Nanobody mutations against a PRC-barrel domain protein

A tyrosine on a helix near the target's C-terminus sat in the middle of this site, with hydrophobic side chains from all three CDRs of the starting nanobody gathered around it. The target was a PRC-barrel domain containing protein from Sphingomonadaceae. Every structure and binding verdict here came from computation, not experiment.

Target sequence: MAEPSRPGERLIASDRVEDTAVHNRDGEKLGHVERLLIDRASGQVEYAVLAFGGILGIGHRHFPLPWQALHYDRAQGAYVVDLTREQIEGAPSYEDEEPRYDLPYAQQLHAYYGLAYM

Starting nanobody: QVQLQESGGGLVQAGGSLRLSCAASGSIFRIILMGWYRQAPGKEREQVAGIFSDGSTNYADSVKGRFTISRDNDTVYLQMNSLKPEDTAVYYCAAFVRERDERDAVPGYWGQGTQVTVSS

Numbering is sequential along each chain, with no antibody scheme. The tyrosine was target Y112, contacted by binder I32, L33, F52 and F96. The binder's framework also took part, with Y37 and W110 against target A111, Q47 against G114, and E44 against A116 and M118. Each mutant was made from, and compared with, the best design so far, called the baseline.

1. Per the model, E102Y with R103Y in CDR3 probably impaired recognition of the target severely. Binder E102 had no stable contact, while R103 made a salt bridge to target E95 and a backbone hydrogen bond to target R61, despite their like charges. The mutant could not be placed reliably. Two bulky rings may have been hard to accommodate, but neither could be blamed alone.

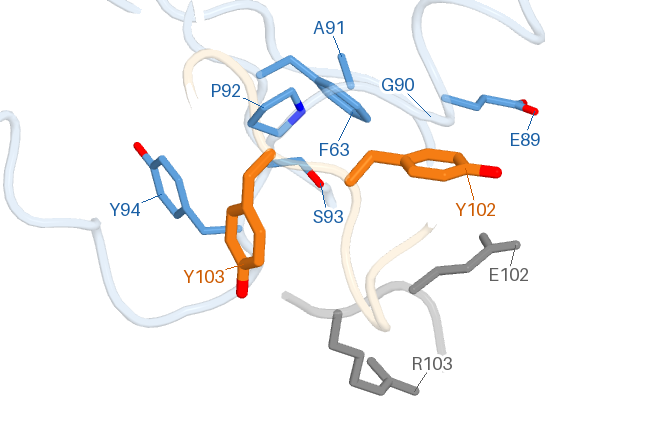
E102Y and R103Y overlaid on the baseline pose near target F63 and E89 to Y94, with old side chains gray, new ones orange and target residues blue. Here and below, any dashes link polar atoms that lie close in one sampled model; some don't hold up in repeat predictions, and the text doesn't count them.

2. In the calculations, I32L in CDR1 appeared to compromise binding badly. Isoleucine had rested against target G90 and Y112, and with leucine no dependable pose emerged. The two are equal in size and differ in where they branch, which suggests that shape mattered here beyond hydrophobicity.

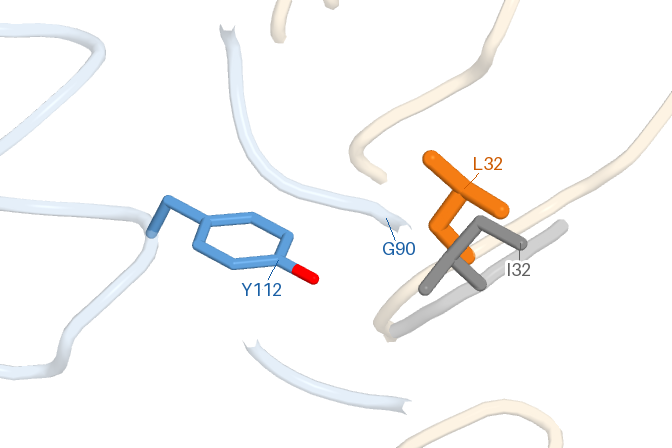
I32L beside target G90 and Y112.

3. The predicted effect of F52Y with R98P on binding was strongly negative. F52 in CDR2 had lain against target Q87 and Y112, while R98 in CDR3 only grazed target E89 and G90. The mutant's pose was uncertain. Burying a hydroxyl or constraining the loop with proline could each have been costly.

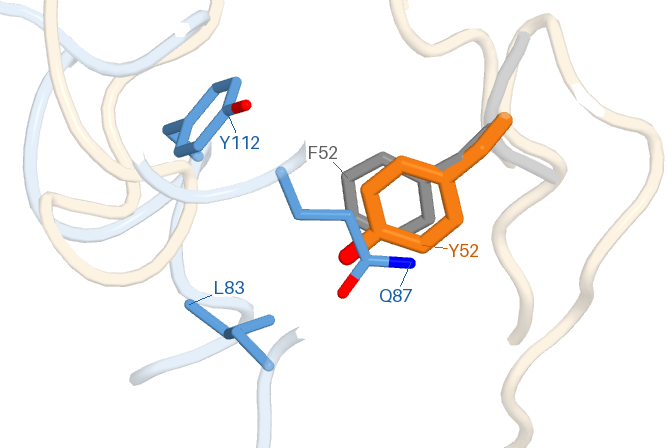
F52Y overlaid on the baseline pose, with target L83, Q87 and Y112.

4. In this binder, S56F with D104G sharply reduced modelled binding. S56 in CDR2 had hydrogen-bonded to target Q87, and D104 in CDR3 had brushed target R61 and S93. No convincing complex was found. A phenyl ring cannot replace a hydroxyl's hydrogen bond, and glycine loosens a loop, so either mutation may have contributed.

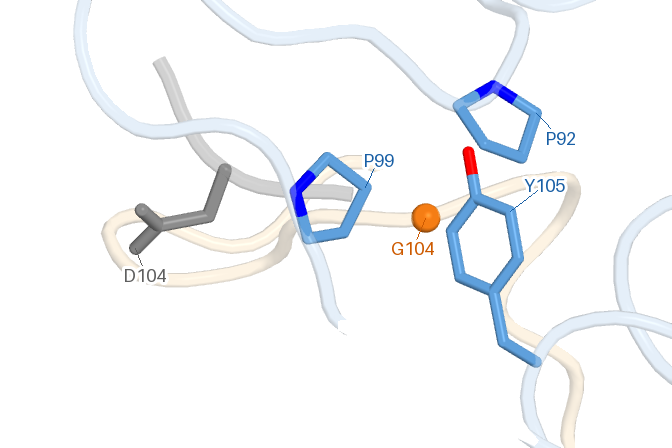
D104G overlaid on the baseline pose, with target P92, P99 and Y105.

5. Predicted binding with S53N worsened. This CDR2 serine had no lasting contact with the target, and the mutant had no reliable pose, so the contacts did not explain the result.

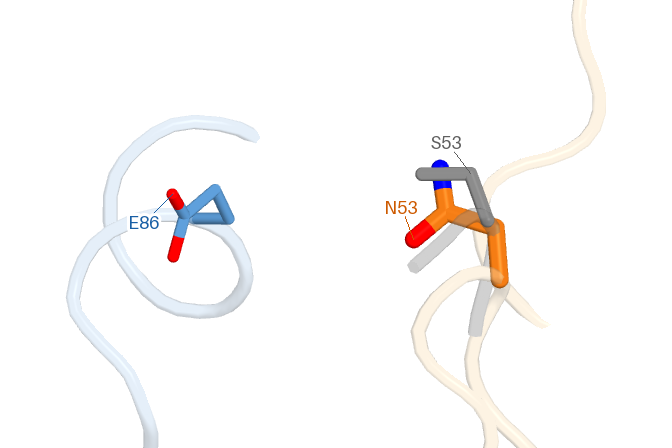
S53N near target E86.

6. Per the model, R103S probably enhanced recognition of the target. Serine made no stable contact, giving up the salt bridge to target E95 and the backbone hydrogen bond to target R61. It also removed a positive charge from beside R61, and that relief may have outweighed the losses. Mutant 1 had removed the same arginine, but added two large rings. R103S became the baseline.

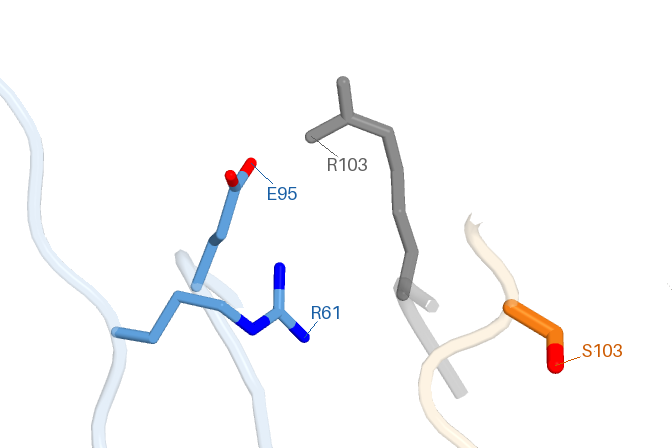
R103S with target R61 and E95.

7. V106T with P107T in CDR3 appeared to boost computed binding. Valine had leaned on target P92, whereas T106 hydrogen-bonded to the backbone of target G90. Binder position 107 only skimmed target Q108 before and after. In the framework, E44 gained packing on target A116 and Y117, and R45 formed a backbone-to-backbone hydrogen bond with Y117. Binder D54 lost its packing on target E86, and binder D104 its salt bridge to R61. The new hydrogen bonds plausibly paid for those losses, and both mutations were carried forward.

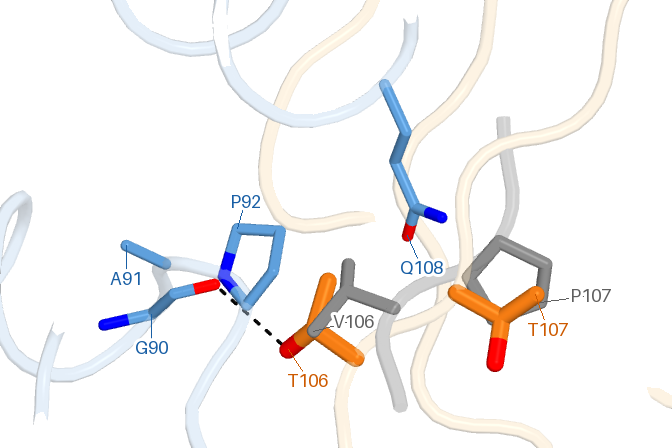
V106T and P107T with target G90, A91, P92 and Q108.

8. The modelled effect of D104R on binding was strongly negative. The aspartate had no steady partner in this baseline, but arginine pressed against target R61, putting two positive charges together. Binder R98 also lost its hydrogen bond to the backbone of target E89, though binder E44 picked up target M118. Repulsion from R61 was a likely cause, consistent with R103S.

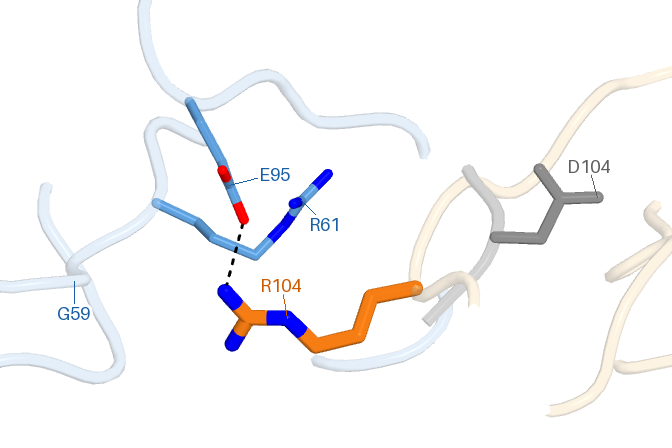
D104R with target G59, R61 and E95.

9. In this nanobody, L33S in CDR1 greatly reduced predicted binding. Leucine had packed against target Y112, and the serine version could not be positioned with confidence. A small polar side chain presumably left part of the ring uncovered.

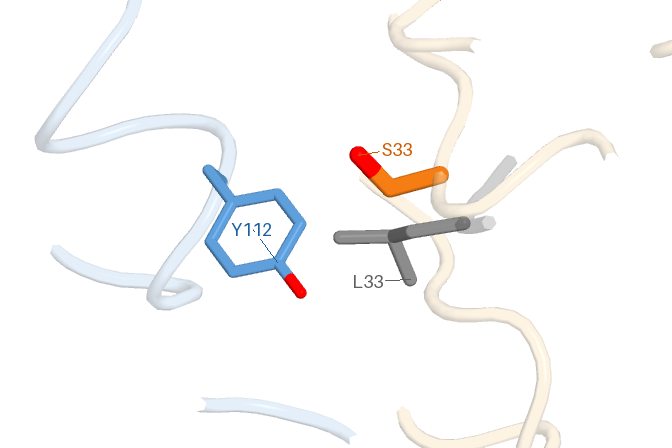
L33S beside target Y112.

10. F52L rendered the binder far less sticky toward the target in the model. In the baseline, the phenylalanine spanned target L83, Q87 and Y112. Leucine gave no trustworthy pose, perhaps because it lacked the reach and flat face to cover that patch.

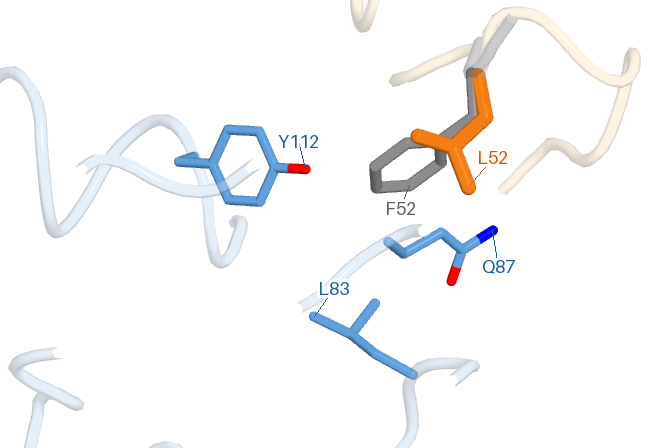
F52L overlaid on the baseline pose, with target L83, Q87 and Y112.

11. Computed binding with G108Q in CDR3 worsened greatly. The glycine's backbone had hydrogen-bonded to target Q108, which happens to share its number. The new glutamine merely packed against that residue, and the pose moved. Binder L33 and Y37 gained target L115, and Q47 gained M118, but binder I32 left Y112 and E44 left A116 and Y117. There was probably too little room for a side chain.

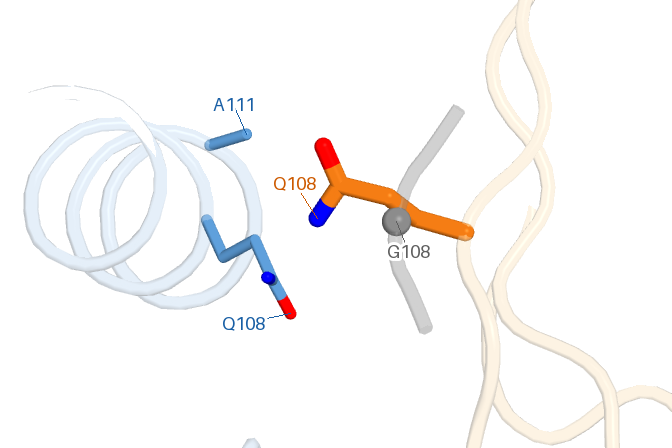
Binder G108Q with target Q108 and A111.

12. Per the model, I32F probably impaired recognition severely. The ring kept contact with target G90 but not Y112, and the binder shifted. Binder T106 found target A91 and P92, but R98 came near the like-charged target R61, and the E44 and R45 contacts with target A116 and Y117 disappeared. Together with I32L, this suggested a close fit around isoleucine.

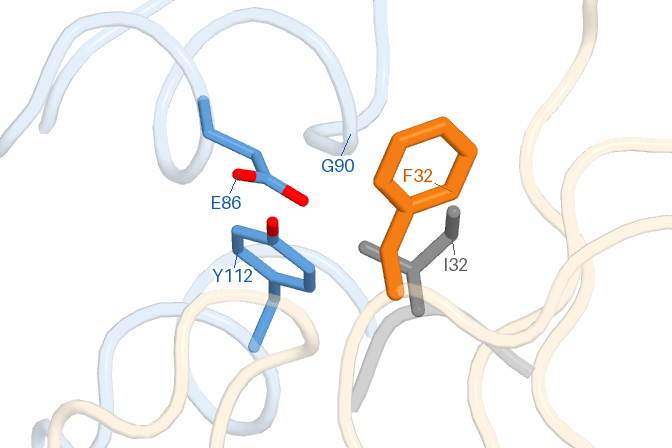
I32F with target E86, G90 and Y112.

13. In the calculations, G108E appeared to compromise binding. Packing again replaced the backbone hydrogen bond to target Q108, and the displaced binder lost its E44 and R45 contacts with target A116 and Y117. Binder Y37 and Q47 met target L115, and binder R30 gained a salt bridge to E86, which may explain why the drop was smaller than with glutamine.

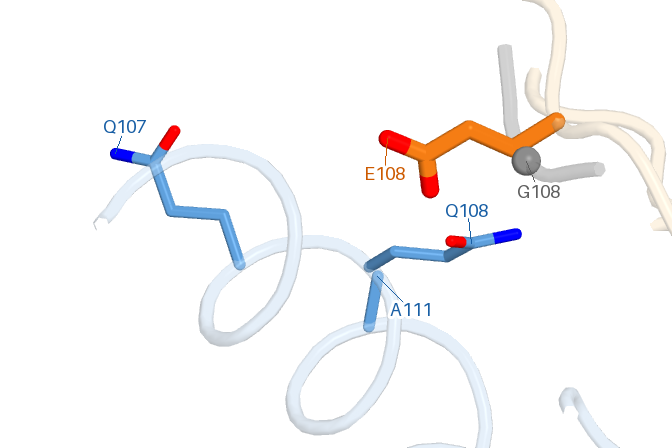
Binder G108E with target Q107, Q108 and A111.

14. The predicted effect of reverting one position, T106V, was strongly negative. Valine has a methyl in place of threonine's hydroxyl, and the hydrogen bond to target G90 gave way to glancing contact with G90 and Q108. The pose shifted, binder G108 lost its hydrogen bond, and binder D104 paired with target R61 while approaching the like-charged E95. Since T107 stayed, this isolated T106 as important in this baseline, probably through its hydroxyl.

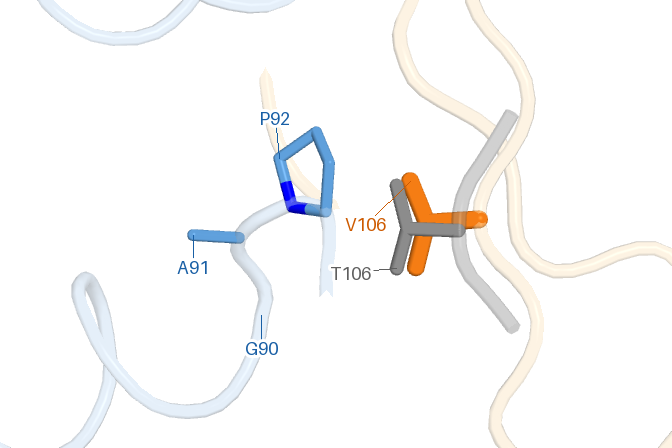
T106V with target G90, A91 and P92.

15. In this binder, G108D cut modelled binding steeply. Where glycine had offered its backbone to target Q108, aspartate left the complex without a credible pose. All three replacements tried here had fared worse, charged or not, pointing to a need for glycine's small size or backbone freedom.

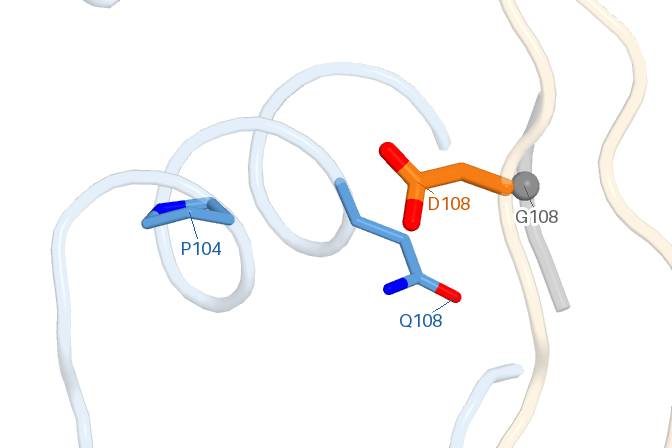
Binder G108D overlaid on the baseline pose, with target P104 and Q108.

16. T106K was predicted to make the binder much less sticky toward the target. Lysine lay along target A91 and P92, and binder E44 gained target M118, but the hydrogen bond to target G90 was gone and a positive charge sat near target R61. The extra packing apparently could not make up for those two costs.

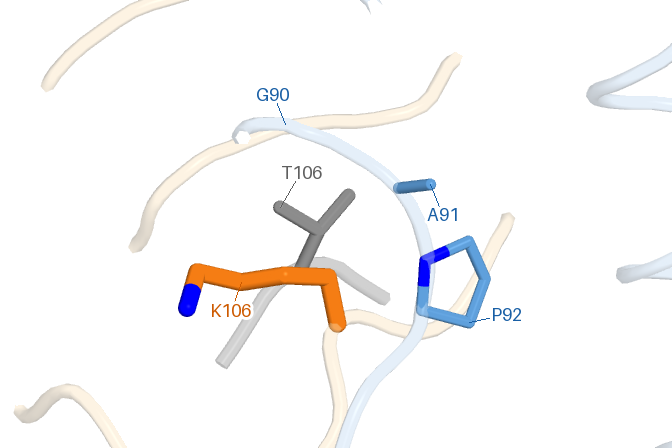
T106K with target G90, A91 and P92.

17. Predicted binding with D54E in CDR2 improved. Aspartate had only brushed target T84 and Q87, whereas glutamate, one methylene longer, hydrogen-bonded to Q87. That bond seemed to outweigh having the negative target E86 nearby, and the mutation was kept.

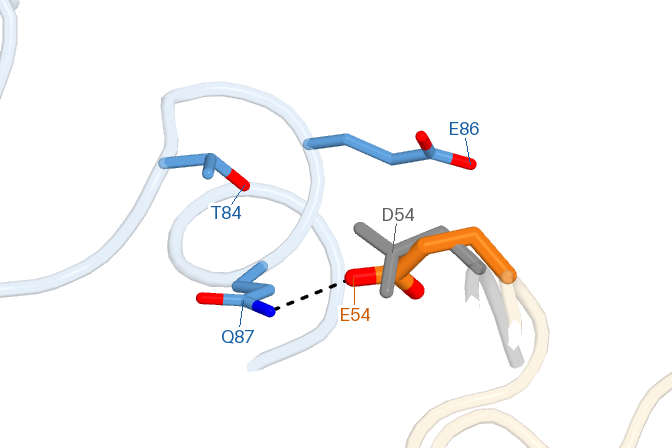
D54E with target T84, E86 and Q87.

Mutant 17 was the best design overall, carrying D54E, R103S, V106T and P107T. Its predicted binding was far better than that of the starting nanobody, and its interface was modelled with confidence.

Final nanobody: QVQLQESGGGLVQAGGSLRLSCAASGSIFRIILMGWYRQAPGKEREQVAGIFSEGSTNYADSVKGRFTISRDNDTVYLQMNSLKPEDTAVYYCAAFVRERDESDATTGYWGQGTQVTVSS

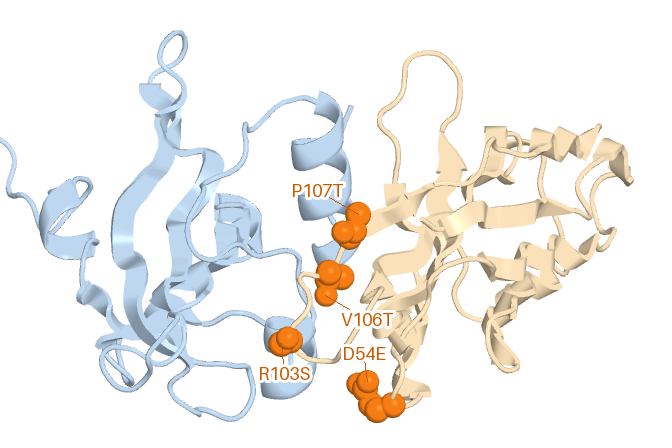
The whole final complex, with the target pale blue, the binder pale orange and the side chains that differ from the start as orange spheres.

The predictions favored a closely fitted hydrophobic cluster around target Y112, built from binder I32, L33, F52 and F96. That meant isoleucine at 32, a sizeable nonpolar residue at 33 and an aromatic ring at 52. Beside the cluster, binder Y37 and W110 covered target A111, while E44 and R45 held the target's tail at A116 and Y117. These framework residues and F96 were never mutated, so their roles rested on modelled contacts alone.

Around that core, the model favored well-placed hydrogen bonds: binder T106 to the backbone of target G90, binder E54 and S56 to target Q87, and the backbone of binder G108 to target Q108. It also preferred a small, neutral serine at binder position 103. The changes it disfavored were reshaping the residues around Y112, adding a side chain at binder position 108, removing the hydroxyl at 106, and bringing positive CDR3 side chains close to target R61.